Mutating a minibinder against an Actinomadura phosphotransferase

The target is a phosphotransferase from Actinomadura, or possibly one domain of it.

Target sequence: MVEVETDTERLVMRSSPDPDALSQAKVSQRFAALGVGPEIREVEATESGVWTVAARVFPGYTLKNRFVPIEQLAAALHPLQGRRAPAHLPTLTVWLSKRLQDDKAIDLPSGATAAPRAERQQAAQLLTQLTSQTTRLLCHGDTSSKNILTGPAGKLYLIDPRGLSGDVAYDVAVAAWKTAGNELIRTRAVRLAKLMGIDRERVEAWLTVAETARV

Starting binder: MKYDYYYDKDGIIYHKYGEYEVRFKLPGVSAEEIEDHPEEVDASIEYLIKLNERGVITLVKIN

The two are predicted to dock like this:
Amino acid sequence: MVEVETDTERLVMRSSPDPDALSQAKVSQRFAALGVGPEIREVEATESGVWTVAARVFPGYTLKNRFVPIEQLAAALHPLQGRRAPAHLPTLTVWLSKRLQDDKAIDLPSGATAAPRAERQQAAQLLTQLTSQTTRLLCHGDTSSKNILTGPAGKLYLIDPRGLSGDVAYDVAVAAWKTAGNELIRTRAVRLAKLMGIDRERVEAWLTVAETARV
Amino acid sequence: MKYDYYYDKDGIIYHKYGEYEVRFKLPGVSAEEIEDHPEEVDASIEYLIKLNERGVITLVKIN
């Protein structure tokens, strides 16, 4: 990542060789259009990877070790609700299914171990029920504290989406979990779901899936 | 490809390009560490010049 000064503004640019870099950029462009992500100036595929140029968010601190009221999270996530994802994205369902089937240690959070097979099988059944309808909706896919920035007047900005089509209810569950600090995760998730008009049982089920997948 | 550049105590990297100047920072890289990242510096300068030539950005004008 590179922080750039121009004659009129400050920008951030990055090059990513990852095969999902274009999918991530398409989702980031949708966040920018909805006013919940940094403005995207350029996306360019090159031989060495995909370059992305975005407006820098100020003050631009992540939510790591920072309290945030759930009302601010809801304000950032609500605009995603009910919108179709960009076409031709891989799905959150497939991504989670693979993690539940064969959870590799290299992708686990520090100090975590894979969930027991019986629990992963139960979570996979729950995932099937959650996604029995289309799962091609706009979502972030990785609403951890590192991927949410503070901007002017405490407005939150979403960065580094996973580039998957899915369901914002998953983002509610993950955001509530990963930004909980000392609060009870389930209570925070239920309160955030209520603010967004999302069924409580649905968000609780997504939380179970996310925790079992060790996201 | 190697570009001439200098950097200040805050780790901001400068490259003169005609009447313009490329100005950028590698986050998490201190001034003392910049010379450990020659490929990133060269690639960044090259791409910023390209963006300026295409009108996507306007580099700082030296005056």

Structures and outcomes alike are computed, not measured, with each mutation judged by how a model scores the interface.

Step 1. What does F24E+L26V do to the starting design? Prediction: Computed binding goes down sharply. In the binder's third strand, F24 packs against target V2 and V4, and L26 against V2, but the variant cannot be placed with confidence. Burying a charge against valines is probably costly, though the shorter side chain at 26 may share the blame.

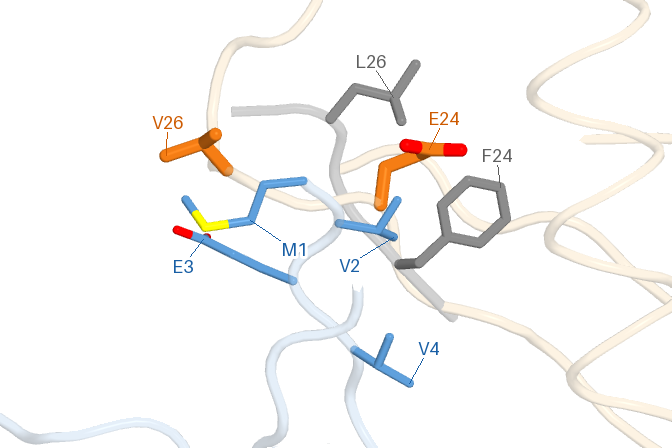
F24E+L26V is laid onto the earlier pose near target M1, V2, E3 and V4, with old side chains gray, new ones orange and target residues blue. Throughout, dashed lines are the polar contacts of just the one model drawn; the description keeps to bonds found in a majority of the models.

Step 2. How does R54Q, in the binder's second helix, fare? Prediction: It is a far poorer predicted binder. R54 forms salt bridges with target E42 and E44, and with glutamine there no reliable binding mode emerges. Glutamine is shorter and neutral, which suggests that this acidic patch favors a long, positive side chain.

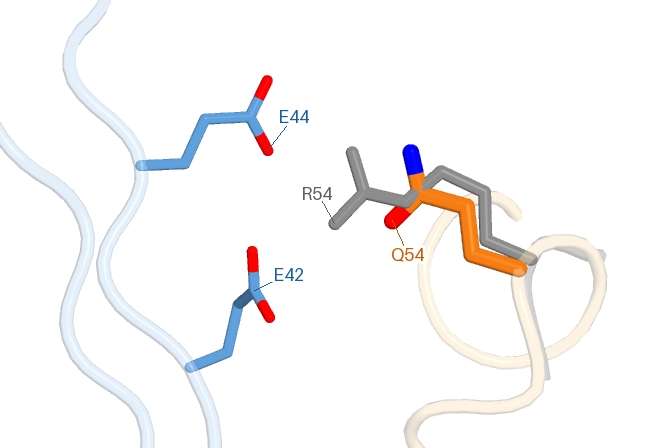
R54Q is shown with target E42 and E44.

Step 3. What about A43T, earlier in the same helix? Prediction: The mutation is predicted to diminish binding greatly. Binder A43 only grazes target W51, yet the threonine variant has no dependable position on the target. Its branched side chain might crowd the site or suit the helix less well.

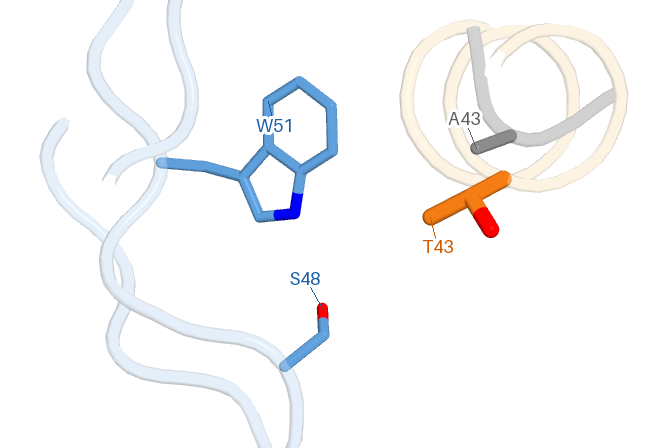
A43T is shown with target S48 and W51.

Step 4. And if the mutation is A43L? Prediction: This too is far inferior by the score. Alanine's light touch on target W51 again gives way to an uncertain complex. Leucine is comfortable in helices, so lack of room is the simpler guess for both substitutions.

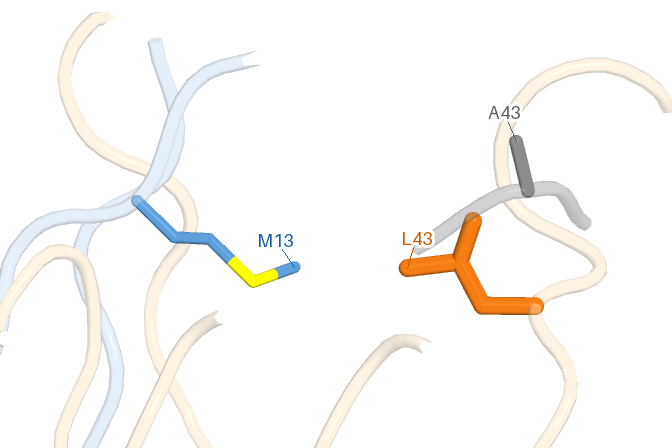
A43L is laid onto the earlier pose near target M13.

Step 5. What happens with F24S+L26S in the third strand? Prediction: Computed binding drops steeply. The original pair covers target V2 and V4, whereas the serine variant finds no convincing placement. Together with step 1, this suggests that the strand needs some nonpolar bulk here, without showing which position matters more.

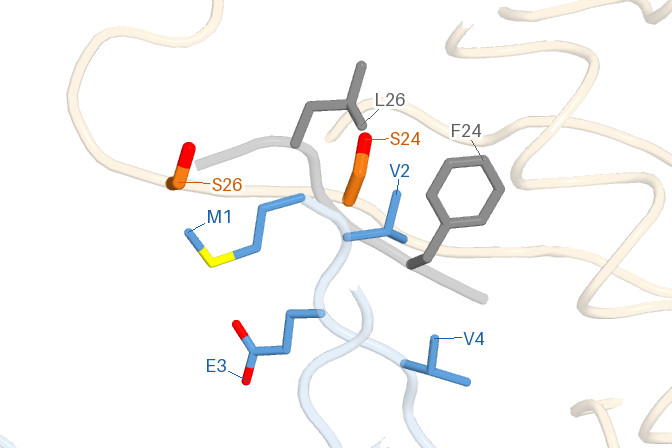
F24S+L26S is shown with target M1, V2, E3 and V4.

Step 6. What follows from V56M+L59I, in the loop after the second helix? Prediction: The result is a much poorer predicted binder. Binder V56 just brushes target R41 and E42, and L59 just brushes D7. The variant's arrangement is unresolved, and such faint starting contacts do not explain the loss.

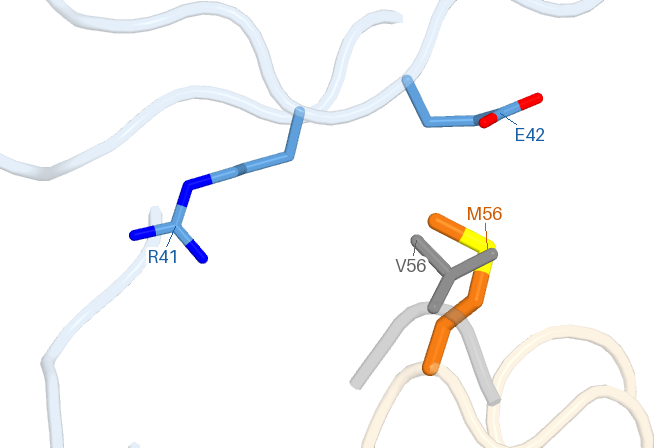
V56M is shown with target R41 and E42.

Step 7. Staying in that loop, how does I57L+V60K compare? Prediction: It is predicted to diminish binding severely. Binder I57 rests on target T6, and V60 on E5 and T6, while the variant has no trustworthy fit. Compact, branched side chains may suit this surface, but the two effects cannot be separated.

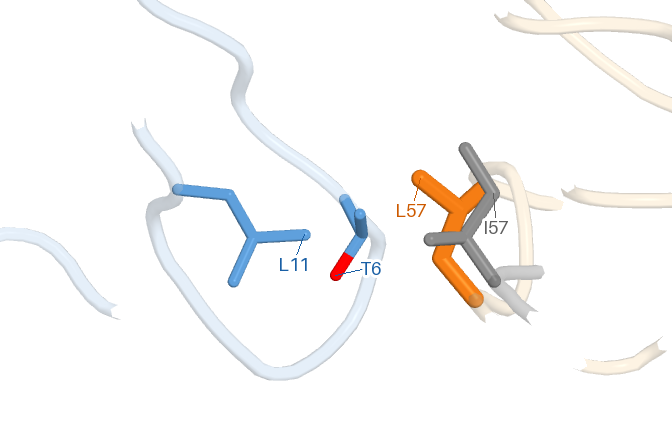
I57L is shown with target T6 and L11.

Step 8. What if V60K has a different partner, as in R23Q+V60K? Prediction: Computed binding goes down a long way. R23, in the binder's third strand, packs on target E5 and makes both a backbone hydrogen bond and a salt bridge with it. Q23 merely skims V4 and E5. Binder K60 still packs on E5 and T6, although T58 stops packing on target D7. The lost grip on E5 is a plausible cause, but V60K may contribute.

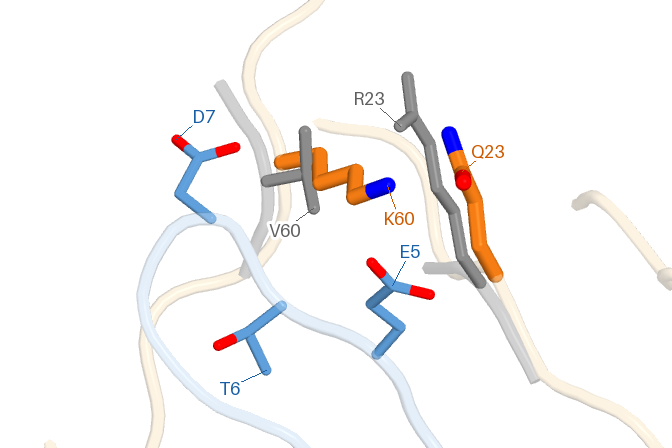
R23Q+V60K is shown with target E5, T6 and D7.

Step 9. Where does R23V+L51K leave the design? Prediction: It is markedly inferior by the score, and how it would sit is unclear. Valine cannot reproduce the salt bridge from binder R23 to target E5. Meanwhile L51, in the binder's second helix, lightly touches target E42 and V53, and a charge may fit poorly in its place. Either mutation could be responsible.

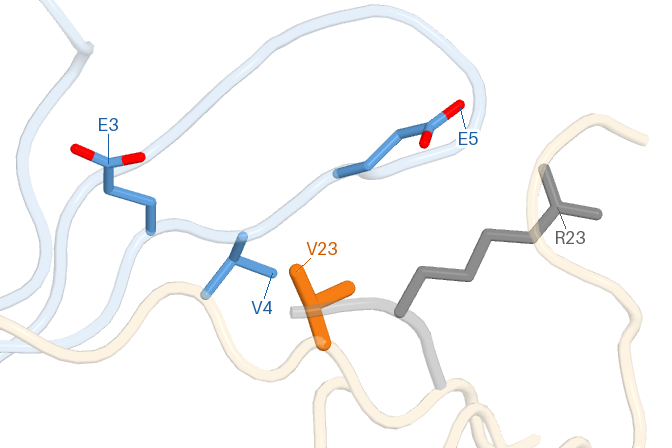
R23V is laid onto the earlier pose near target E3, V4 and E5.

Step 10. What is the effect of L51I+L59E? Prediction: Computed binding falls heavily, and no firm arrangement is found. Both binder leucines make only marginal contacts, L51 with target E42 and V53, and L59 with D7. Glutamate might repel D7, or isoleucine might disturb the helix, but neither idea is tested alone.

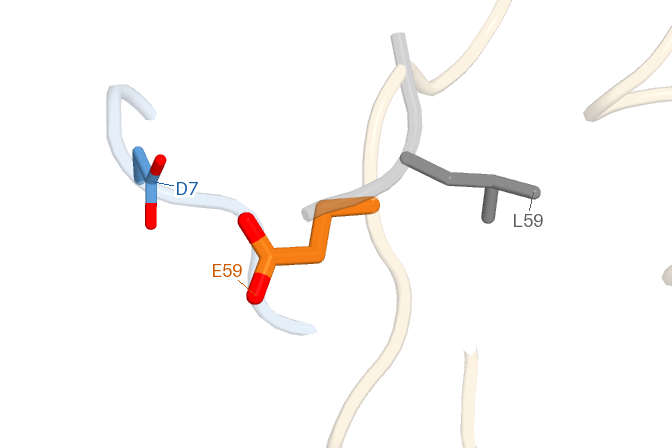
L59E is shown with target D7.

Step 11. How about S44N+T58D, in the second helix and the following loop? Prediction: Computed binding is essentially unchanged. Binder S44 grazes target V2 and M13, while N44 packs on M13. Binder D58 keeps threonine's backbone hydrogen bond to target D7 but loses the packing. Elsewhere, binder V56 gains packing on target R41, and P27 loses it on E3. These shifts may cancel out, and the starting sequence remains the best design so far.

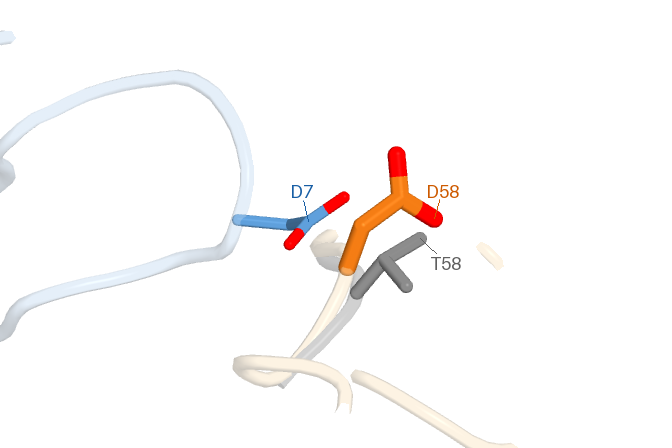
T58D is shown with target D7.

Step 12. What comes of L48F, in the second helix? Prediction: It makes a far poorer predicted binder. Binder L48 nestles against target V4 and M13, and the phenylalanine variant cannot be positioned reliably. Both side chains are hydrophobic, so the trouble is probably the size and rigidity of the ring.

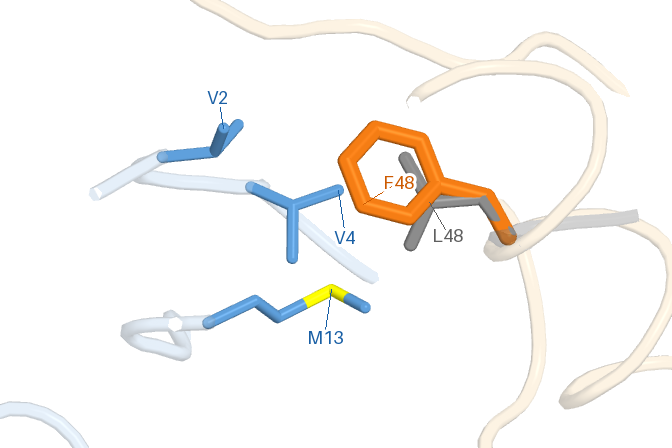
L48F is shown with target V2, V4 and M13.

Step 13. What does I34V+D42N, with one mutation in each binder helix, bring? Prediction: The pair is predicted to boost binding. Neither position touches the target consistently, before or after, so contacts do not explain the gain. Removing a negative charge might help against an acidic surface, but neither mutation is isolated. Both are carried forward in the best design so far.

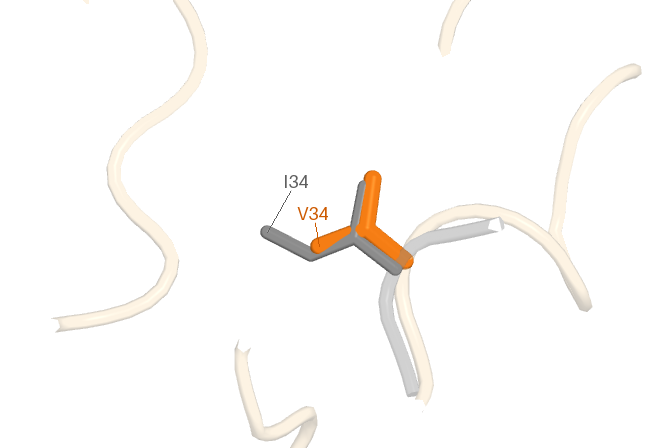
I34V is shown, with no target residue close enough to draw.

Step 14. What happens on adding P27A, in the loop after the third strand? Prediction: Computed binding goes up. Binder P27 packs on target M1 and E3, whereas A27 packs on M1 and forms a backbone hydrogen bond with it. Unlike proline, alanine has a backbone NH to donate, which probably lets the pairing of the two chains extend further. P27A joins the best design so far.

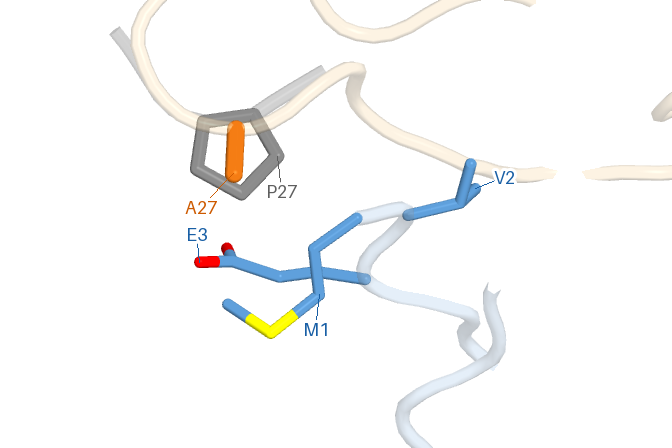
P27A is shown with target M1, V2 and E3.

Step 15. On this background, how does R23Y fare? Prediction: It is far inferior by the score. Binder Y23 still packs on target E5, but arginine's salt bridge and backbone hydrogen bond are gone. Binder L26 gains packing on target V2, while Y47 loses it on E44 and V60 on E5. This mutation stands alone, so it supports the inference from steps 8 and 9 that E5 favors a positive partner.

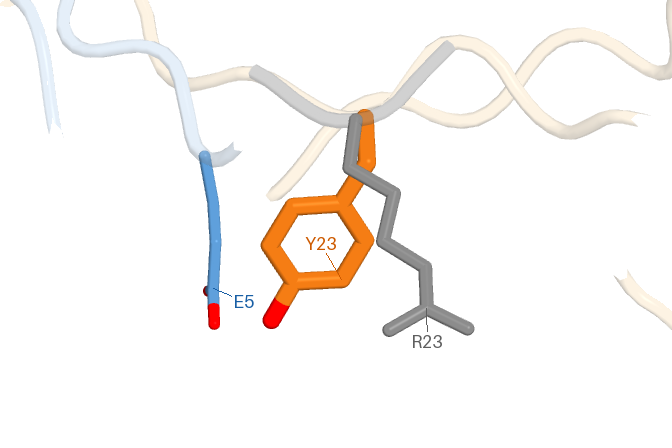
R23Y is shown with target E5.

Step 16. What does R54N do to the best design so far? Prediction: It is predicted to diminish binding. Here binder R54 has a salt bridge with target E44, while N54 makes no lasting contact. Binder Y47 also loses its hydrogen bond and packing with E44. As with glutamine, a neutral amide seems no substitute for arginine, which may help hold E44 in place for the tyrosine.

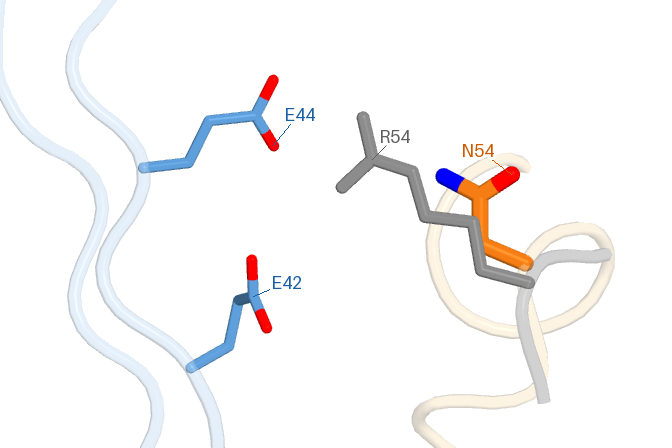
R54N is shown with target E42 and E44.

Step 17. What about F24M, in the third strand? Prediction: It gives a better predicted binder and is kept. Binder F24 packs on target V2 and V4, and M24 only on V2, so the contacts alone do not account for the improvement. Unlike the glutamate and serine tried earlier, methionine stays nonpolar, and its flexibility may allow an easier fit.

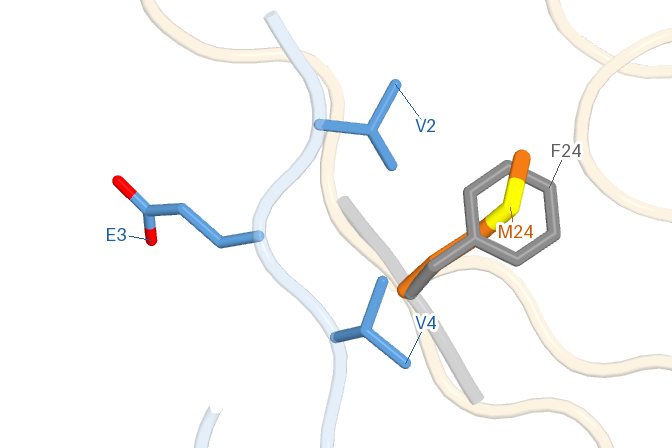
F24M is shown with target V2, E3 and V4.

The best design overall carries F24M+P27A+I34V+D42N. It is far superior to the start by the score, and its interface is predicted with confidence.

Final binder: MKYDYYYDKDGIIYHKYGEYEVRMKLAGVSAEEVEDHPEEVNASIEYLIKLNERGVITLVKIN

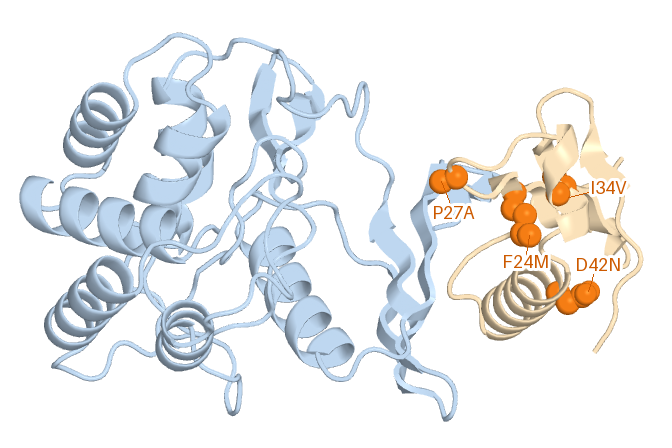
The final complex has the target in pale blue, the binder in pale orange and the side chains that differ from the start as orange spheres.

What does this target want from a binder? The predictions favor a strand that pairs with the start of the target chain, with backbone hydrogen bonds from binder R23, K25 and A27 to target E5, E3 and M1. They prefer alanine to proline at binder position 27, and nonpolar side chains at 24 and 26 over target V2, with methionine ahead of phenylalanine at 24.

They also favor positive charges facing the target's glutamates: binder R23 for E5, and K50 and R54 for E44. In the second helix, a small A43 and an aromatic Y47 meet target W51, Y47 also hydrogen bonds to E44, and L48 fits against V4 and M13. Binder I57, T58 and V60 complete the modelled interface along target E5, T6 and D7.

The predictions argue against neutral replacements for binder R23 or R54, larger residues at 43, phenylalanine at 48, and stripping the nonpolar bulk from 24 and 26. Even the lightly touching binder positions 51, 56 and 59 call for caution, although the evidence there comes only from paired mutations.